User: The target is a DUF732 domain-containing protein from Mycobacteriaceae: MSDADSGRVAFIGTLDLFDVPYGSEDGAVQQAKGLCLWYEVNDTFFEMGAAQLLKENPEFTPEDAGHFAGAATAIYCPEHGPKGGG
The starting antibody Fv is: VH: QVQLQESGPGLVKPSETLSLTCTVSGGSISGYSWSWIRQPPGKGLEWIGYIRTSGSTKYNPSLKSRVTISVDTAKNQFSLNLNSVTAADTAVYYCARSKMKMDSGGIAYSEGAVWGQGTPVTVSS VL: DIVMTQSPLSLPVTPGEPASMSCRSSQSLVLSKGLSVLDWYLQKPGQSPQLLIYLASNRFSGVSDRFSGSGSGTNFTLKISRVEAEDVGVYYCMQRLVTPRTFGPGTKVDIK
Where do they meet?

Model: Nothing here is measured; structures and outcomes alike come from a structure prediction model. H: and L: mark the antibody's heavy and light chains, numbered sequentially, and target residues have no prefix.

The site spans helical stretches around L17 and D64, plus nearby loops. H:S33, H:Y50, H:R52 and L:R101 surround D19, while H:M100, H:M102 and H:A108 cover F18. L:L31 lies along A10, G13, T14 and L17. This design is our first reference.

User: What does L:L35→W + L:L97→G do?

Model: It is predicted to diminish binding. L:L35 only grazes L17, and L:L97 has no stable contact. The model cannot place the new design reliably, so the cause is unclear.

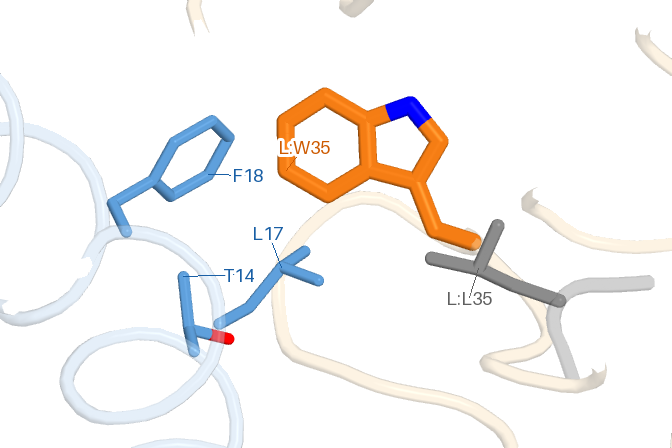
L:L35→W near T14, L17 and F18, with the old side chain gray, the new one orange and target residues blue. Here and below, any dashes link polar atoms that lie close in one sampled model; the description keeps to bonds found in a majority of the models.

User: And L:L31→V?

Model: A predicted loss, with no dependable pose. Valine is shorter and branches closer to the backbone, so it may miss the helix surface that leucine covers from A10 to L17.

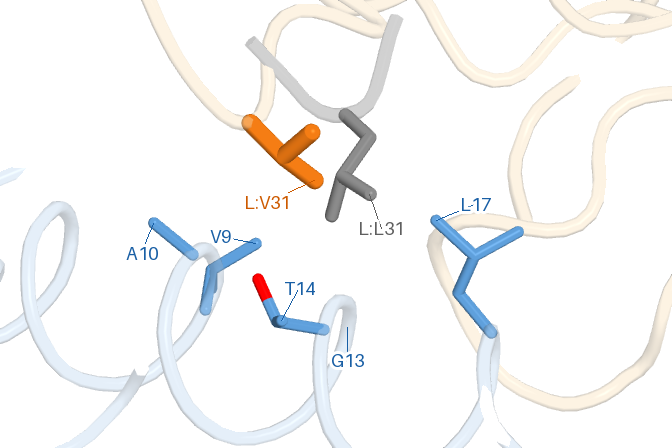
L:L31→V beside A10, G13, T14 and L17.

User: What about H:S56→E + H:S98→T?

Model: This design is less likely to bind, by the model. The serines brush P21 and D19, respectively. With the new pose uncertain, neither the added charge nor the added bulk can be singled out.

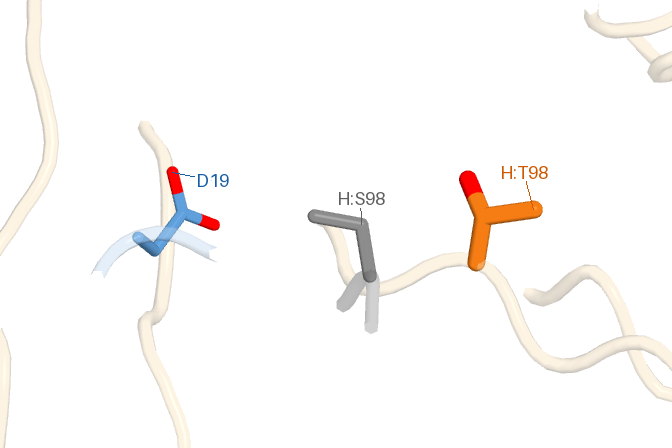
H:S98→T near D19, overlaid on the reference pose.

User: H:S98→A alone?

Model: It is predicted to be deleterious, again without a reliable pose. Serine's small hydroxyl may support the loop near D19, though its faint target contact does not establish that.

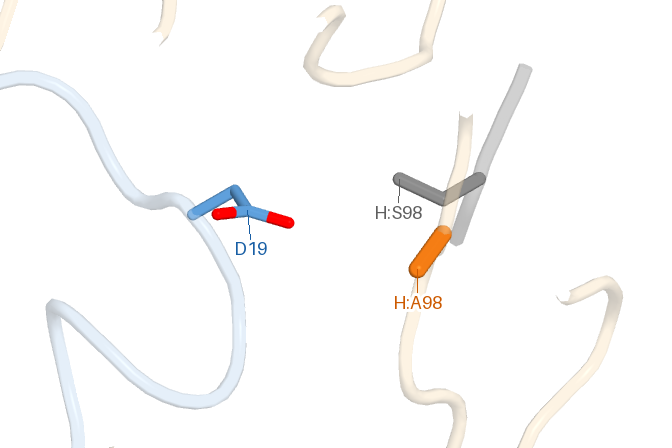
H:S98→A near D19.

User: How does L:S32→I + L:V37→A fare?

Model: It is predicted to boost binding and becomes the reference. L:S32 has no lasting contact, whereas isoleucine nestles against T14, A74 and I75, a largely nonpolar patch that plausibly suits it. L:A37 gives up valine's light touch on L17.

The pose moves: L:L55 and L:R96 meet L17, and L:L97 meets V9, while H:S33 and H:R52 lose hydrogen bonds at D19. The two swaps share the credit.

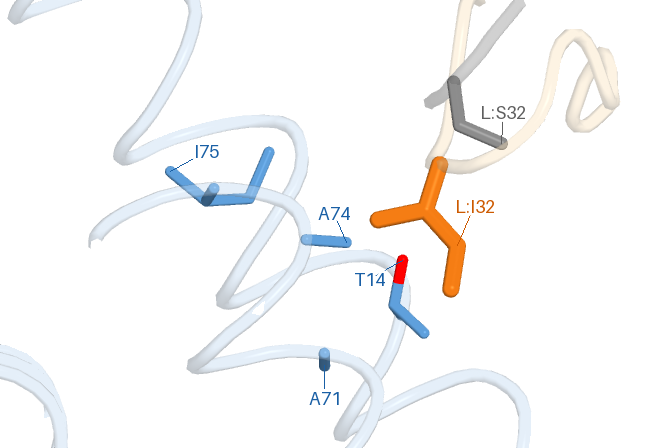
L:S32→I with T14, A71, A74 and I75, the old binder overlaid on the new pose.

User: What comes of H:Y50→W?

Model: A predicted gain, and it is carried forward. In the shifted pose tyrosine only skims D16, while tryptophan rests against it, probably thanks to its broader ring. H:T53 also gains packing and hydrogen bonding with D19.

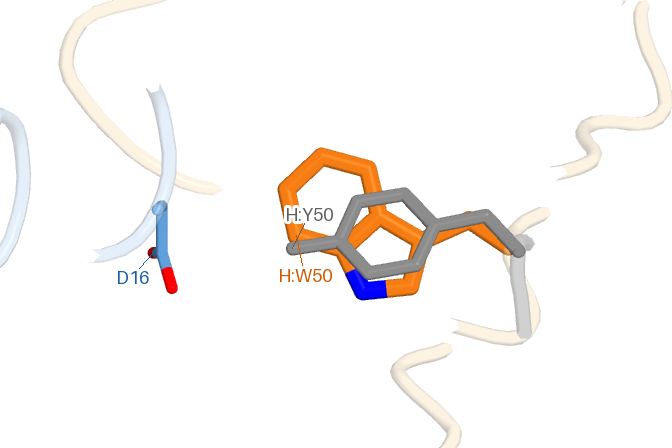
H:Y50→W beside D16.

User: And H:Y32→R + H:A108→I?

Model: This is expected to be a weaker binder. Despite its charge, arginine only grazes D19, as tyrosine does, and isoleucine sits on F18, as alanine does. Meanwhile H:R52 and H:T53 lose contacts with D19, which may explain the decline.

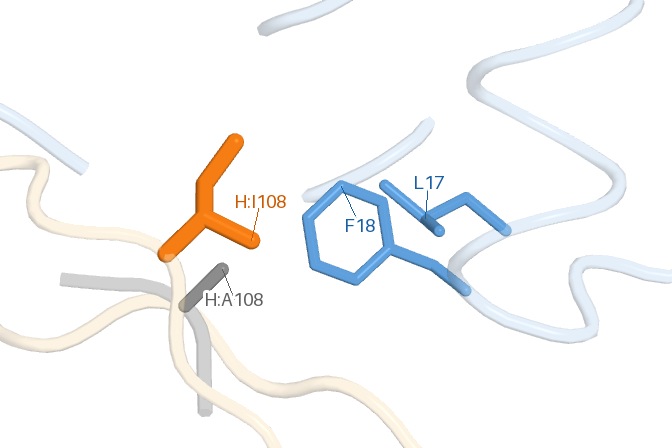
H:A108→I near L17 and F18.

User: What about L:L55→I + L:R96→F?

Model: A large predicted loss, leaving no trustworthy pose. Both original residues lie against L17. The replacements are hydrophobic, so shape may matter more here than nonpolar character alone.

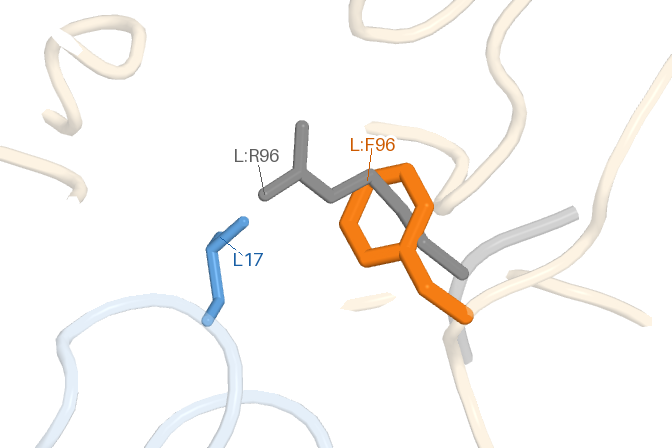
L:R96→F beside L17.

User: H:W50→S + L:R96→S?

Model: The design is much less likely to bind, by the model. The serines seem too short to preserve the packing on D16 and L17, and H:T53 lets go of D19. A salt bridge from H:K99 to E63 and a backbone hydrogen bond from H:M102 to H67 appear, but evidently do not compensate.

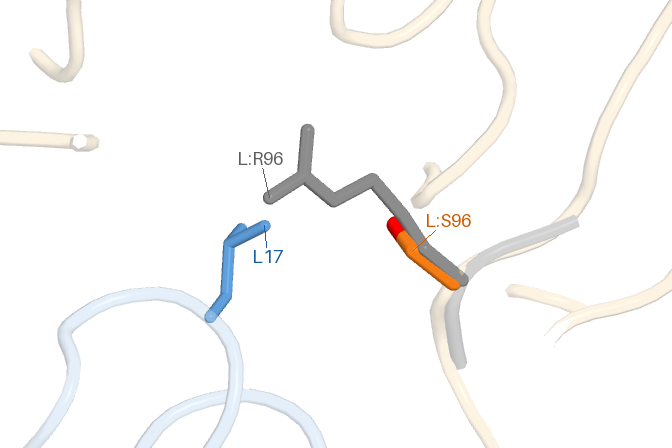
L:R96→S beside L17.

User: What does H:T53→I + L:L55→M do?

Model: It is predicted to diminish binding sharply. Threonine hydrogen-bonds to D19 through both side chain and backbone; isoleucine, lacking a hydroxyl, hardly reaches it. H:R52 also stops packing on D19, though it gains a hydrogen bond to Y22. Methionine keeps the L17 contact, making H:I53 the likelier cause.

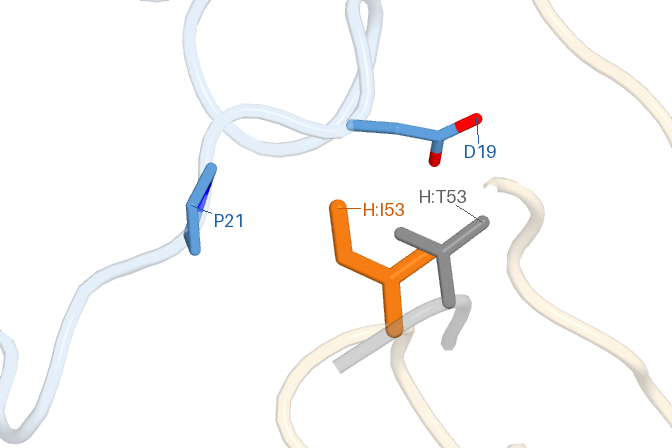
H:T53→I near D19 and P21.

User: And L:L97→G by itself?

Model: This is expected to be a stronger binder and becomes the reference. Leucine's contact with V9 goes, and glycine just brushes G13. The pose shifts, with H:W50 and H:R52 leaving D16 to hydrogen-bond with D19, the arginine to its backbone. Removing the side chain may let the antibody settle closer. The earlier loss involving this swap comes with a partner swap and a different reference.

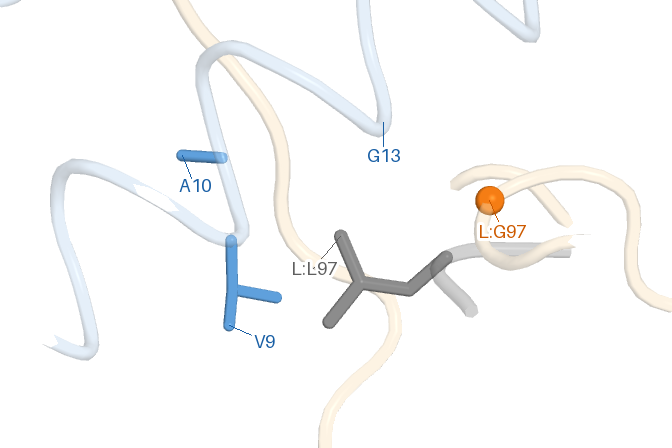
L:L97→G near V9, A10 and G13.

User: How about H:K101→N + H:S104→R?

Model: It is predicted to be neutral, so the reference stands. Asparagine, like lysine, stays at the fringe of F18 and E63, and arginine loses serine's faint contact with G84. The H:K99 salt bridge to E63 disappears without evident cost.

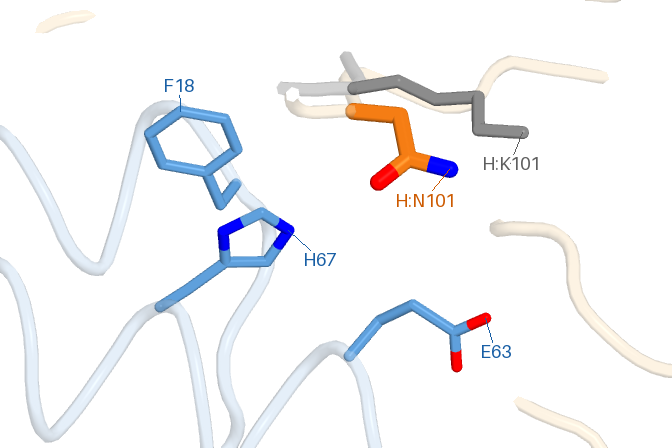
H:K101→N near F18, E63 and H67.

User: H:S104→D + L:G97→N?

Model: This is predicted to be strongly deleterious. Aspartate finds no stable partner. Asparagine grazes G13 as glycine does, but neighboring L:R96 comes off L17, suggesting a disturbed light-chain loop.

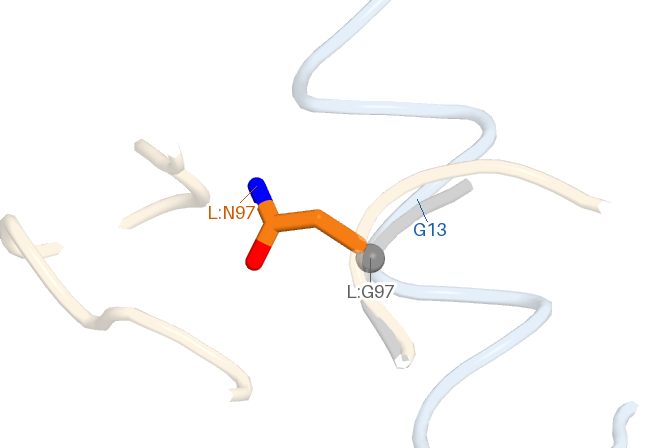
L:G97→N beside G13.

User: What about L:L35→W alone?

Model: Predicted binding is essentially unchanged, and the swap is not kept. Tryptophan packs on L17 and F18, where leucine only skims L17. The contacts do not explain why that extra coverage brings no benefit.

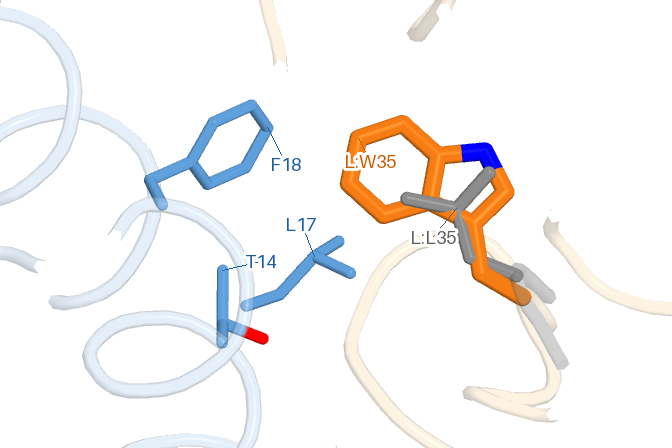
L:L35→W near T14, L17 and F18.

User: And reverting with H:W50→Y + L:I32→S?

Model: This is expected to be a much weaker binder. Tyrosine loses tryptophan's hold on D19. Serine adds hydrogen bonds to T14 and the A71 backbone but abandons A74 and I75. The pose shifts, breaking the H:S33 bond to D19 and the salt bridges to D64 and E63. The new contacts, including H:R52 pairing with D16, appear to be a poor exchange.

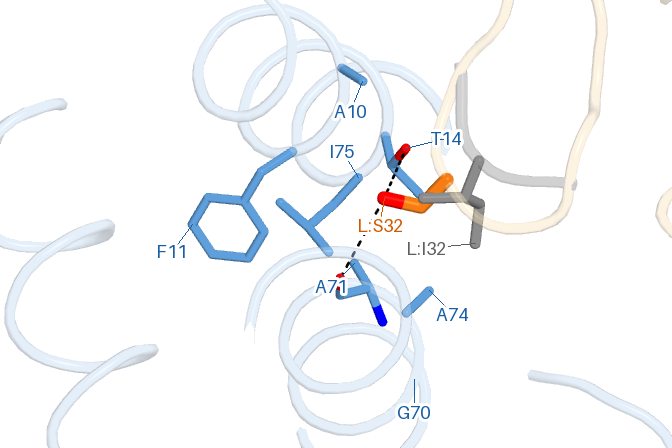
L:I32→S among T14, A71, A74 and I75.

User: What happens with H:R52→N + L:R96→Y?

Model: A steep predicted loss, with no reliable pose. H:R52 links the D19 backbone to the charge of D64, while L:R96 lies on L17 and hydrogen-bonds to its backbone. Neither replacement offers arginine's long, flexible, positively charged side chain, and either could be responsible.

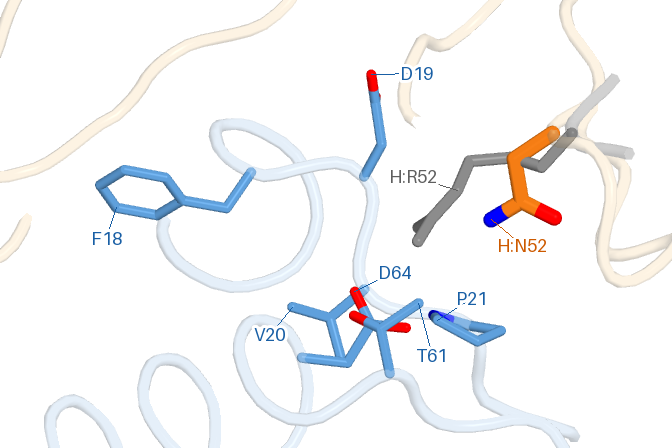
H:R52→N near D19, P21 and D64, overlaid on the reference pose.

User: H:G105→S + L:V98→S?

Model: The pair is predicted to be beneficial and becomes the reference. H:S105 loses glycine's faint contacts with G84 and G85, L:S98 brushes D16 as valine does, and the H:K58 salt bridge to D16 goes. These contacts do not account for the gain.

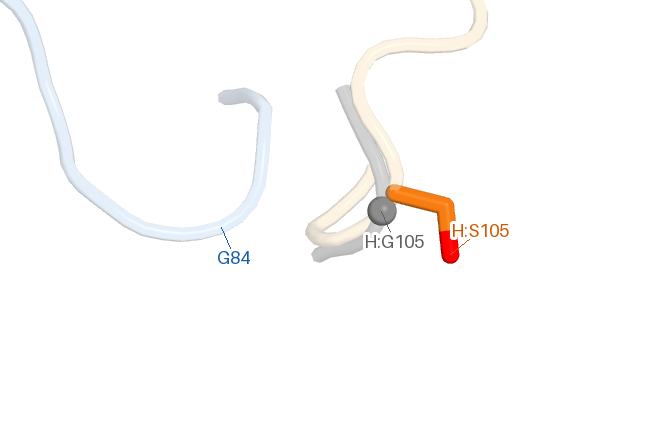
H:G105→S near G84.

User: And L:G97→N alone?

Model: It is far less likely to bind, by the model. Asparagine keeps glycine's light contacts with G13 and D16, but L:R96 again loses its packing on L17. Since glycine also beats leucine here, the loop probably needs either the free space or glycine's backbone flexibility.

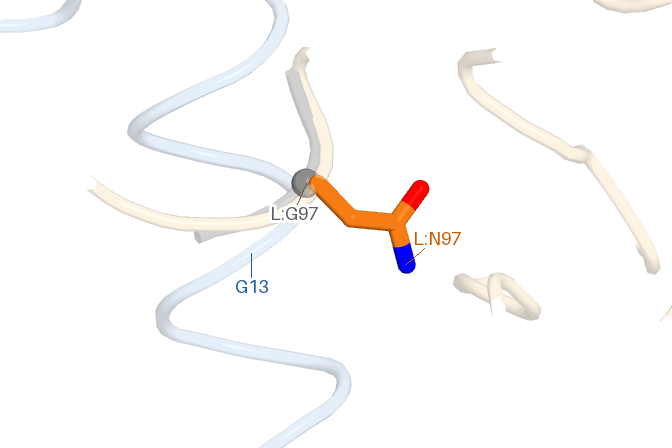
L:G97→N beside G13.

User: Which design comes out best?

Model: The one carrying H:Y50→W + H:G105→S + L:S32→I + L:V37→A + L:L97→G + L:V98→S. It is expected to be a much stronger binder than the start, with a confidently modelled interface.

Its sequences are: VH: QVQLQESGPGLVKPSETLSLTCTVSGGSISGYSWSWIRQPPGKGLEWIGWIRTSGSTKYNPSLKSRVTISVDTAKNQFSLNLNSVTAADTAVYYCARSKMKMDSSGIAYSEGAVWGQGTPVTVSS VL: DIVMTQSPLSLPVTPGEPASMSCRSSQSLVLIKGLSALDWYLQKPGQSPQLLIYLASNRFSGVSDRFSGSGSGTNFTLKISRVEAEDVGVYYCMQRGSTPRTFGPGTKVDIK

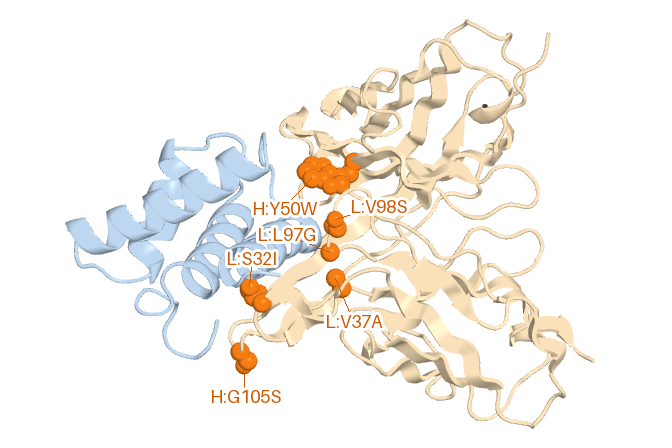
The final complex, with the target pale blue, the binder pale orange and side chains that differ from the start as orange spheres.

User: What does this target want from a binder?

Model: The predictions favor hydrogen-bond donors and positive charge around D19: H:S33, tryptophan at H:50, and arginines at H:52 and L:101, with H:R52 also reaching D64. L:T99 supplies hydrogen bonding to D16.

Next to this polar cluster, they favor covering L17 and F18 with L:L31, L:L55, the long side chain of L:R96, H:M100, H:M102 and H:A108. Nonpolar isoleucine at L:32 extends the interface to A74 and I75, and L:97 does best as glycine.

They argue against shortening L:L31, removing the H:S98 hydroxyl or putting a side chain back at L:97. Replacing H:R52, H:T53 or L:R96 also looks risky, though that evidence comes only from paired swaps. Extra contact alone, as with tryptophan at L:35, need not improve predicted binding.